# Fitting a Minibinder to the Surface of FABP2

How does a small protein cover a greasy patch and also satisfy the polar loop beside it? That was the problem posed by this site on FABP2, a fatty acid binding protein from Cyclophyllidea tapeworms. Its helices offered hydrocarbon surface, while its loops exposed hydroxyls and backbone groups that are costly to bury without a partner.

Here is the target: MDEFLGSWKLEFNEGLNEILTRLGAGYITRKTLNVSKPVLTFAREHGPGDPEVGEWYSLKTFSTLKSSTIVFRIGYTFDENTTDGRTVRTVFTVDGQVLKQEQKGTKTAYITYTREGDLLKTVIKVEDLTCFRNYRRVVQPPPANGTTPSVSTAKSSEQPTSPTSIEELDNTNSTK

And here is the starting binder: DDEFEKIRKQAKSILQKYDPDFSTSDYKSKDFKIMFALIAALLENGDSPEEAIKKARRYYDEYKNQ

Folding the sequences together gives this model.
Amino acid sequence: MDEFLGSWKLEFNEGLNEILTRLGAGYITRKTLNVSKPVLTFAREHGPGDPEVGEWYSLKTFSTLKSSTIVFRIGYTFDENTTDGRTVRTVFTVDGQVLKQEQKGTKTAYITYTREGDLLKTVIKVEDLTCFRNYRRVVQPPPANGTTPSVSTAKSSEQPTSPTSIEELDNTNSTK
Amino acid sequence: DDEFEKIRKQAKSILQKYDPDFSTSDYKSKDFKIMFALIAALLENGDSPEEAIKKARRYYDEYKNQ
């Protein structure tokens, strides 16, 4: 897990629109997510009740339209509300140097993360479709330059975005 | 000031400049929210303000005609 920690900015995206269409995302959701360049941040967390019980991690996603945080433990399932508007059962596992995320719902998405230096390569597979999304490691903002985060118990604030989720925007004008 | 907040402010300003019907009463309307989301994502992608509003209008029109 340690090799994936830090912040990663999207720099390559191929095939996401087809994946989102197969997963049932609406038109506005597809158009906005397909051009978004989010920052992913993997961090080590403390478990909510007992810091001695296994390793807890977070994945934070930042973009102009959304900020989200998921908190998880390797090998344990949890409910995830995905950025494309699904509610799924998710598990993260580590297989050698590959971080795997399985999102089980009406259709299952299989996501793999592989680090190659400052490049985080990701692959999303849904049925016969494959999407490639690659991220470049980024340095934290200047105030964190030489300043170590010391507040391990503070809840991170959500970044303001549009007032409603993108999938709600799609629902009002959908004929299906 | 983070980079994403600057983009959100720019998207709002573009809508108000290029579509005055949104500038006075409708920033909470669904149509404003759709156009804002499209413009903001396109600016995040690196499009110029002129290209962002042009593409957002095209995508919005396609969405409304589905």

Every structure and binding effect you will meet here was computed, and none was measured.

The binder had three helices. The first rested against target residues F62 to T64, the second ran along I28, T32 and V35 and the neighboring loops, and the third reached Y27, K31 and N173. A script chose the edits, applying each set to the best design so far, which I'll call the template. Edited residues always belong to the binder, and the partners they touch to the target.

## 1. F4->R/K30->L/L42->I

Let's begin with three separate spots. Binder F4 lay against target F62, S63 and T64, K30 hydrogen-bonded to T172 and the L169 backbone, and L42 touched V35.

This design was predicted to bind much more weakly, and no reliable pose emerged. Putting a charge in place of a packed ring may have been costly, but we cannot separate the edits.

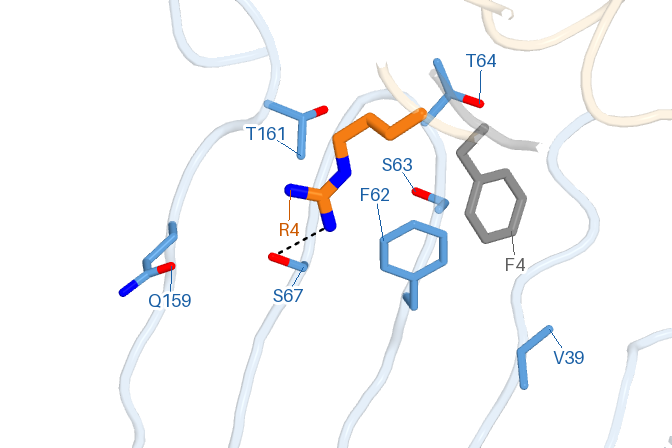
F4->R near target F62, S63 and T64, with the old side chain gray, the new one orange and target residues blue. Here and below, any dashes link polar atoms that lie close in one sampled model; the text counts only contacts that most of the models share.

## 2. F4->H/R8->K/Y63->H

Binder F4 and R8 shared target T64, with R8 bonding to its backbone. Binder Y63 covered Y27 and I28 and hydrogen-bonded to N173 and the L169 backbone.

The prediction was for weaker binding. H4 added hydrogen bonds to target T64, and K8 bonded to the T161 backbone instead. H63 still touched Y27 and I28 but lost tyrosine's polar links, and binder K30 and K33 also shifted their contacts. Perhaps histidine was too short to span that region.

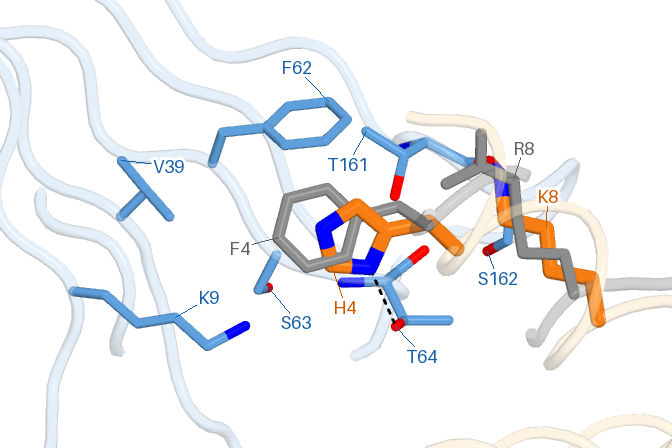
F4->H/R8->K beside target F62, T64, T161 and S162.

## 3. K30->S/F36->Q/E44->V

Now meet binder E44, which hydrogen-bonded to target S36 and T64 and to the backbones of K37 and T64. Binder K30 contacted L169 and T172, while F36 only grazed L65.

Predicted binding became far weaker, with no trustworthy placement. Valine's side chain cannot form hydrogen bonds, so I suspect the loss of glutamate's network.

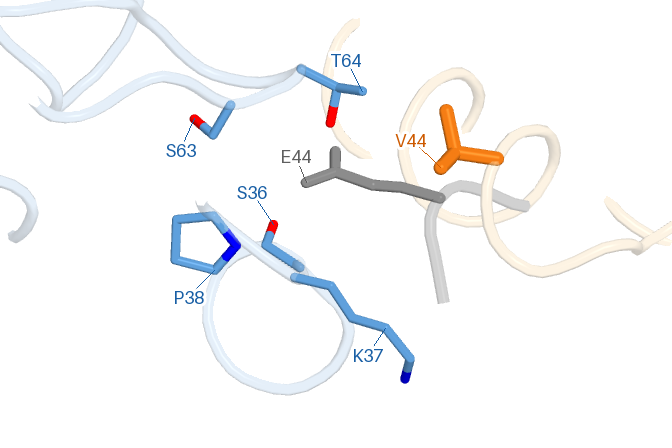
E44->V among target S36, K37, S63 and T64.

## 4. L42->R/E44->L/Y63->K

In the template, L42 rested on target V35, E44 joined the loops carrying S36 and T64, and Y63 covered Y27 and I28.

The design was predicted to bind much more weakly. Its geometry was uncertain, but the chemistry suggests a mismatch: charges arrived at nonpolar surfaces, and hydrocarbon arrived at a polar one.

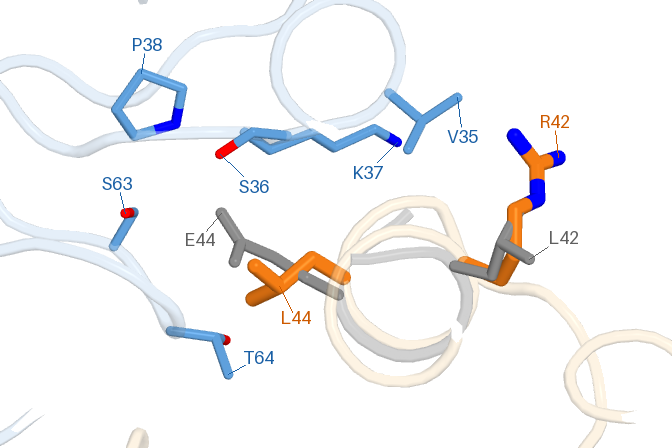
E44->L/L42->R laid onto the template's pose, near target V35, S36 and T64.

## 5. F4->W/K30->R/K33->A

Binder F4 met target F62, S63 and T64. The two lysines shared L169, with K30 also reaching T172 and K33 reaching P163.

Much weaker binding was predicted. W4 lost target F62, R30 merely brushed L169, and A33 kept L169 but gave up P163. Binder E44 also lost its packing against S36 and K37. The larger ring may have changed how the binder sat, though the lysine edits could have contributed too.

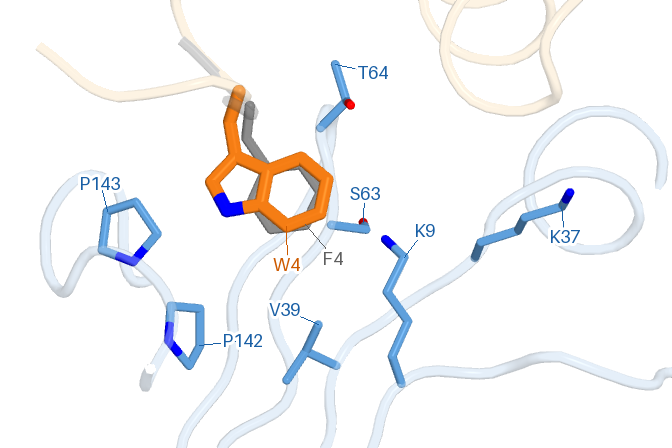
F4->W near target K37, V39, S63 and T64.

## 6. R8->D/K33->N/K64->Q

Here three positive side chains were replaced. Binder R8 had bonded to the target's T64 backbone, K33 had touched P163 and L169, and K64 had skimmed N173.

The result was predicted to bind far more weakly. Neither D8 nor Q64 held a lasting contact, N33 retained only P163, and binder E44 let go of target S36. Aspartate cannot donate arginine's hydrogen bond, which plausibly loosened the hold on these loops.

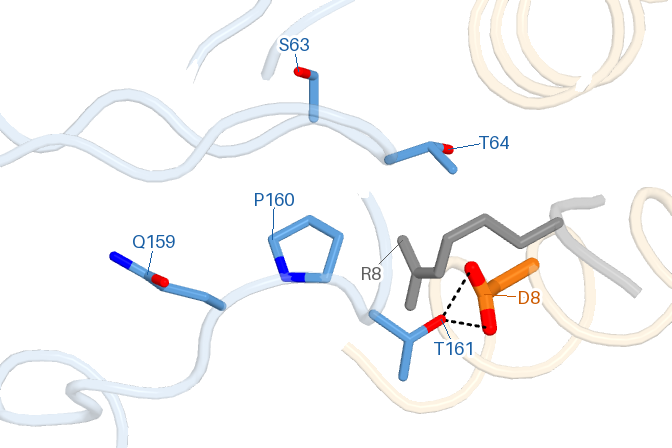
R8->D with target S63, T64 and T161.

## 7. I7->L/A37->I/E44->K

Consider the target loop containing T64 and L65. Binder I7 touched the former, A37 touched the latter, and E44 linked T64 to S36 and K37.

Computed binding was much weaker, and the binder found no dependable position. Lysine probably could not replace a hydrogen-bond acceptor, and isoleucine may have crowded the space that alanine occupied.

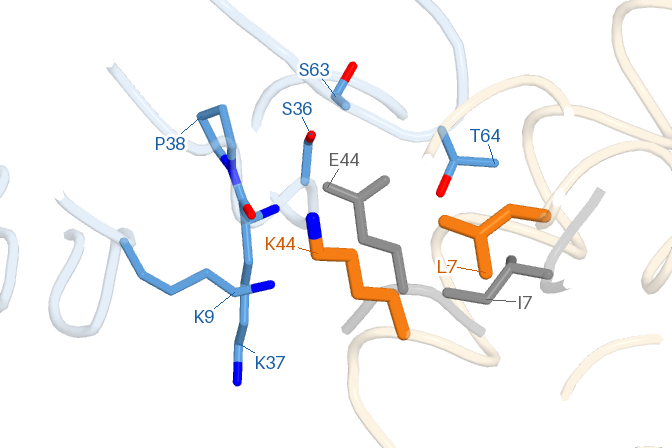
E44->K/I7->L superimposed on the template's pose, beside target S36, K37 and T64.

## 8. R8->K/I34->L/P49->D

Binder R8 held the target's T64 backbone, I34 sat between I28 and L169, and P49 had no regular partner.

This combination was predicted to bind more weakly. L34 kept the same neighbors, while K8 touched T64 without the hydrogen bond, and binder K30 lost its bond to T172. Arginine may suit that backbone better than lysine does, although an effect of removing proline cannot be excluded.

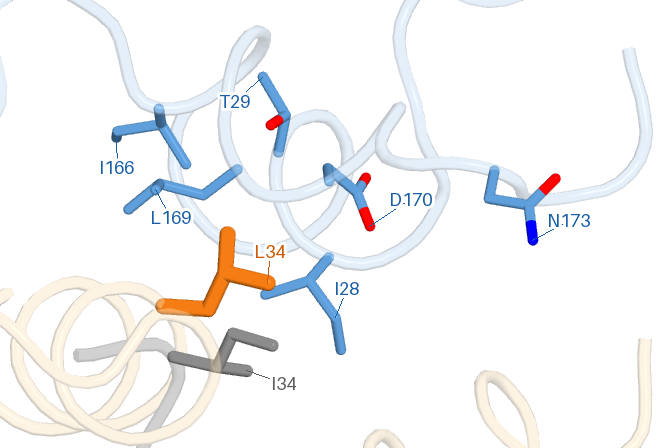
I34->L near target I28, I166 and L169.

## 9. I34->V/E44->M/Q66->H

Before these edits, binder I34 contacted target I28 and L169, E44 bridged the polar loops, and Q66 leaned on Y27.

The model predicted much weaker binding and left the arrangement unresolved. Methionine has roughly glutamate's reach without its carboxylate, which suggests that filling the space was not enough.

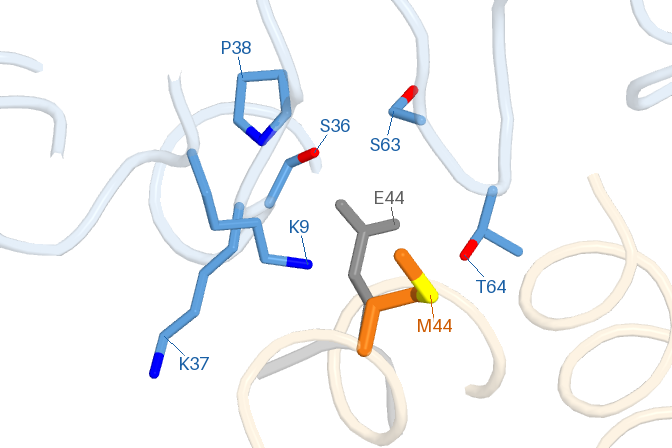
E44->M placed on the template's pose, among target S36, K37, S63 and T64.

## 10. K30->S/K33->M/I34->F

All three binder residues converged on target L169. K30 additionally touched T172, K33 touched P163, and I34 touched I28.

With all three changed, the design was expected to bind far more weakly. There was no credible pose to inspect. Shortening one side chain while enlarging another might have spoiled the fit around L169.

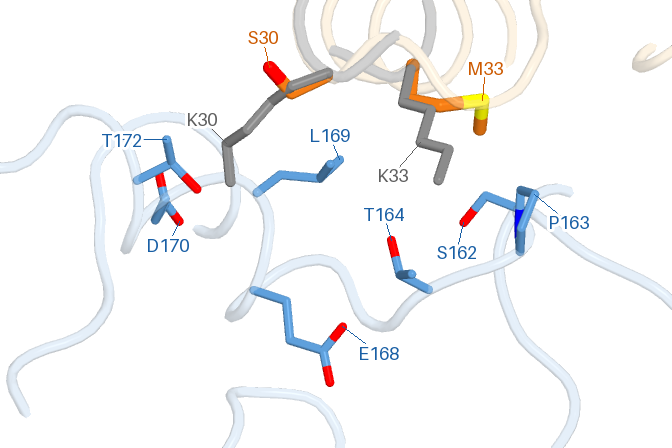
K30->S/K33->M overlaid on the template's pose, near target P163, L169 and T172.

## 11. I7->A/A41->S/E44->Y

Binder I7 and E44 both met target T64, with E44 also bonding to S36 and K37. Little A41 nestled against T32.

Binding was predicted to be much weaker, and the docking was uncertain. Tyrosine can hydrogen-bond, but its bulky, neutral side chain was probably a poor stand-in for a carboxylate. The other edits may also have cost nonpolar contact.

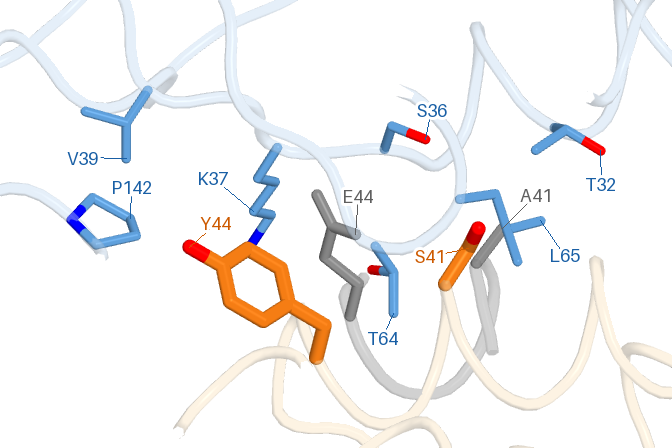
E44->Y/A41->S beside target T32, S36, K37 and T64.

## 12. R8->T/K33->V/Y63->T

Each helix received a short, branched residue. Binder R8 had reached target T64, K33 had reached P163 and L169, and Y63 had stretched from Y27 and I28 to N173.

This design was predicted to bind much more weakly, with no convincing complex. My reading is that the replacements fell short of their partners; branching close to the backbone also tends to disfavor helices.

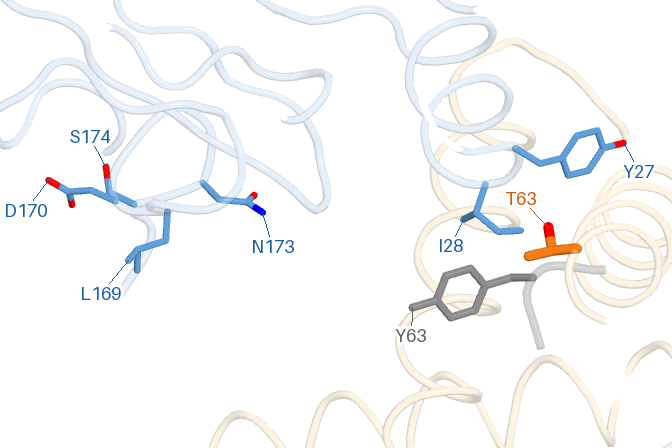
Y63->T near target Y27, I28, L169 and N173.

## 13. E3->R/F4->L/Y63->W

Binder E3 only brushed target K9, F4 lay along F62 to T64, and Y63 combined ring packing with bonds to N173 and the L169 backbone.

Far weaker binding was the prediction. R3 found no steady partner, and L4 lost S63. W63 preserved the packing and bonded to target D170, but no longer to L169. Notice that binder E44, although unedited, lost its bonds to S36 and K37. That disturbance may have outweighed anything tryptophan added.

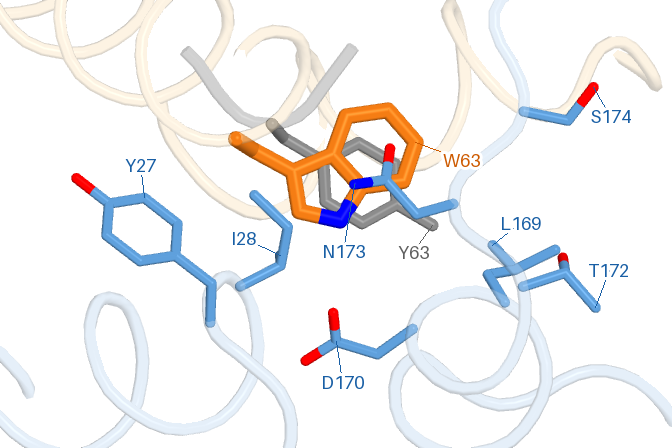
Y63->W among target Y27, I28, D170 and N173.

## 14. D2->N/K12->L/Y59->W

Neither D2 nor K12 of the binder made sustained contact with the target. Y59, on the third helix, rested against target K31.

This design was predicted to bind more tightly, and it became the template with all three edits. W59 kept K31 and added Y27, while N2 and L12 stayed out of contact. The broader ring likely covered more of the target helix, though the other edits could have acted indirectly. The gain came even as binder K30 lost its hold on T172.

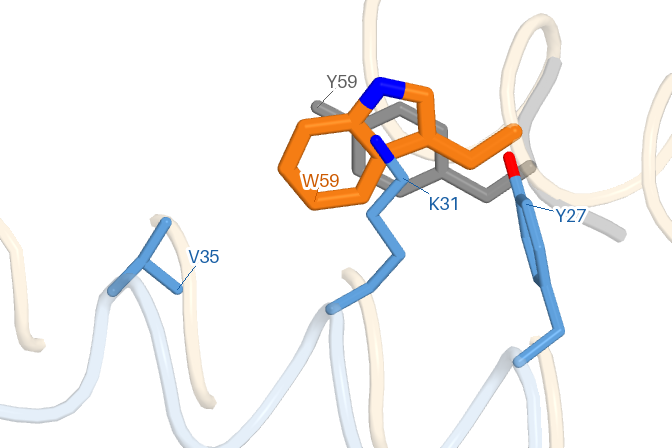
Y59->W beside target Y27, K31 and V35.

## 15. I34->Q/L38->I/E44->Q

In the new template, I34 and L38 both pressed on target I28, I34 also met L169, and E44 still tied the loops together.

Predicted binding was much weaker, and no pose could be trusted. Glutamine nearly matches glutamate in shape, so the carboxylate itself may have mattered. But a polar amide between target I28 and L169 is another reasonable suspect.

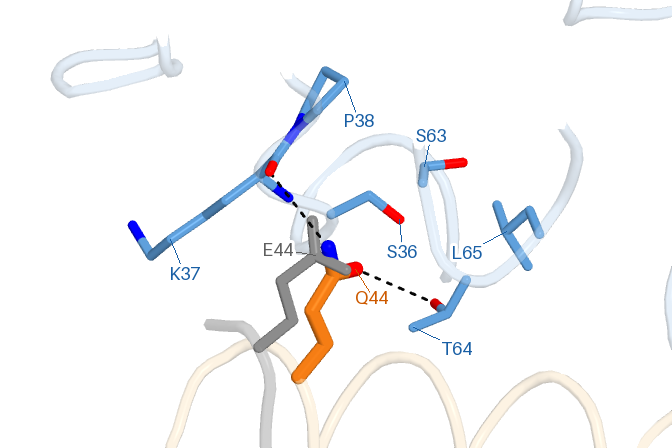
E44->Q among target S36, K37, S63 and T64.

## 16. F4->Y/N45->T/Y63->A

Binder F4 adjoined target F62 to T64, and N45 touched V35. In this template, Y63 packed against Y27, I28 and D170 and hydrogen-bonded to L169 and N171.

The design was predicted to bind far more weakly. Y4 gained a bond to target K9 and T45 added packing on K37, but A63 retained only Y27 and I28. Binder R8 traded the T64 backbone for that of T161, while K30 and K33 lost interactions with L169. Removing the large ring at position 63 probably cost more than the new contacts supplied.

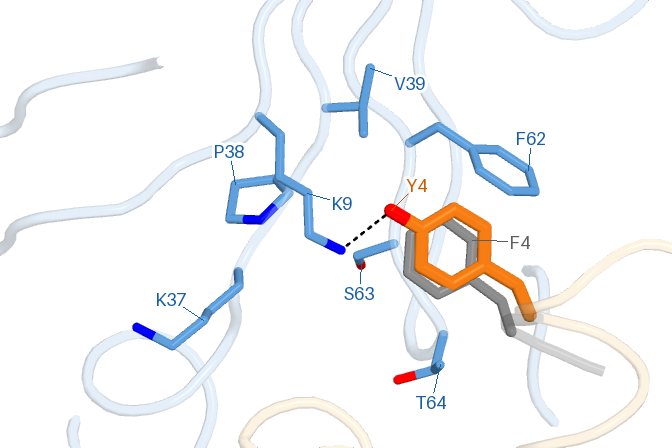
F4->Y near target K9, F62, S63 and T64.

## 17. Q16->E/D19->L/N45->H

Binder Q16 and D19 had no persistent target partners. N45 touched target V35, next to the loop carrying S36 and K37.

Tighter binding was predicted, and all three edits were kept. H45 packed against V35 and added a hydrogen bond to its backbone, while its own backbone bonded to K37, as in the starting binder. Elsewhere, binder F4 gained target V39 and F36 settled against L65. Since E16 and L19 made no steady contact, histidine is the likeliest contributor, but it was never tried alone.

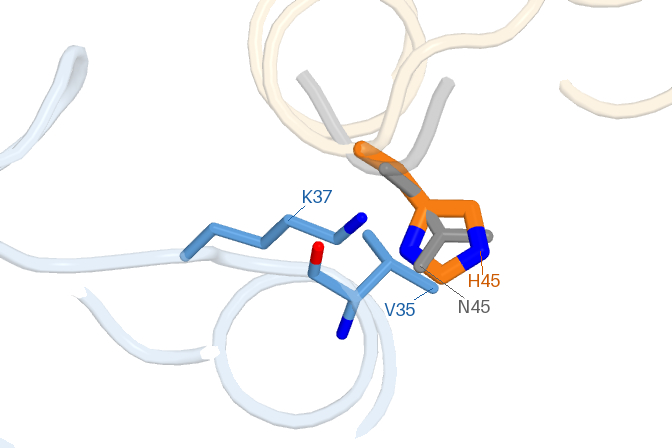
N45->H beside target V35 and K37.

## What the target asked of a binder

Design 17 was the best overall, and was predicted to bind much more tightly than the starting binder. It carried D2->N/K12->L/Q16->E/D19->L/N45->H/Y59->W.

Here is its sequence: DNEFEKIRKQALSILEKYLPDFSTSDYKSKDFKIMFALIAALLEHGDSPEEAIKKARRWYDEYKNQ

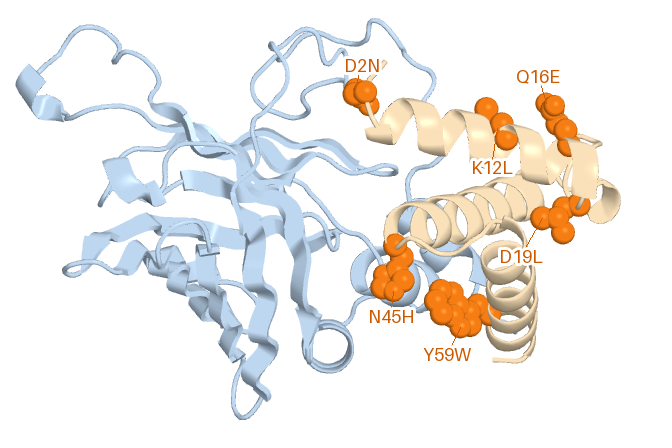
The whole final complex, with the target pale blue, the binder pale orange and side chains that differ from the start as orange spheres.

So what should you take away? Edits always came in groups, so each preference is an inference. At the target's polar loops, the predictions favored glutamate at binder position 44, bridging S36, K37 and T64, and arginine at 8, holding the T64 backbone. Binder F4 and I7 supplied the packing alongside.

Along the second helix, they favored keeping binder I34, A37, L38, A41 and L42 as a nonpolar face against target I28, T32, V35 and L65, with the long chains of K30 and K33 over L169. They also favored rings along the target's helical surface: histidine at binder position 45 by V35, tryptophan at 59 across Y27 and K31, and tyrosine at 63, joining Y27 and I28 to the L169 backbone.

The predictions argued against replacing the binder's E44 carboxylate, shortening R8 or Y63, exchanging F4, or adding bulk or polarity to the nonpolar face. They favored keeping that core intact and extending contact at its edges.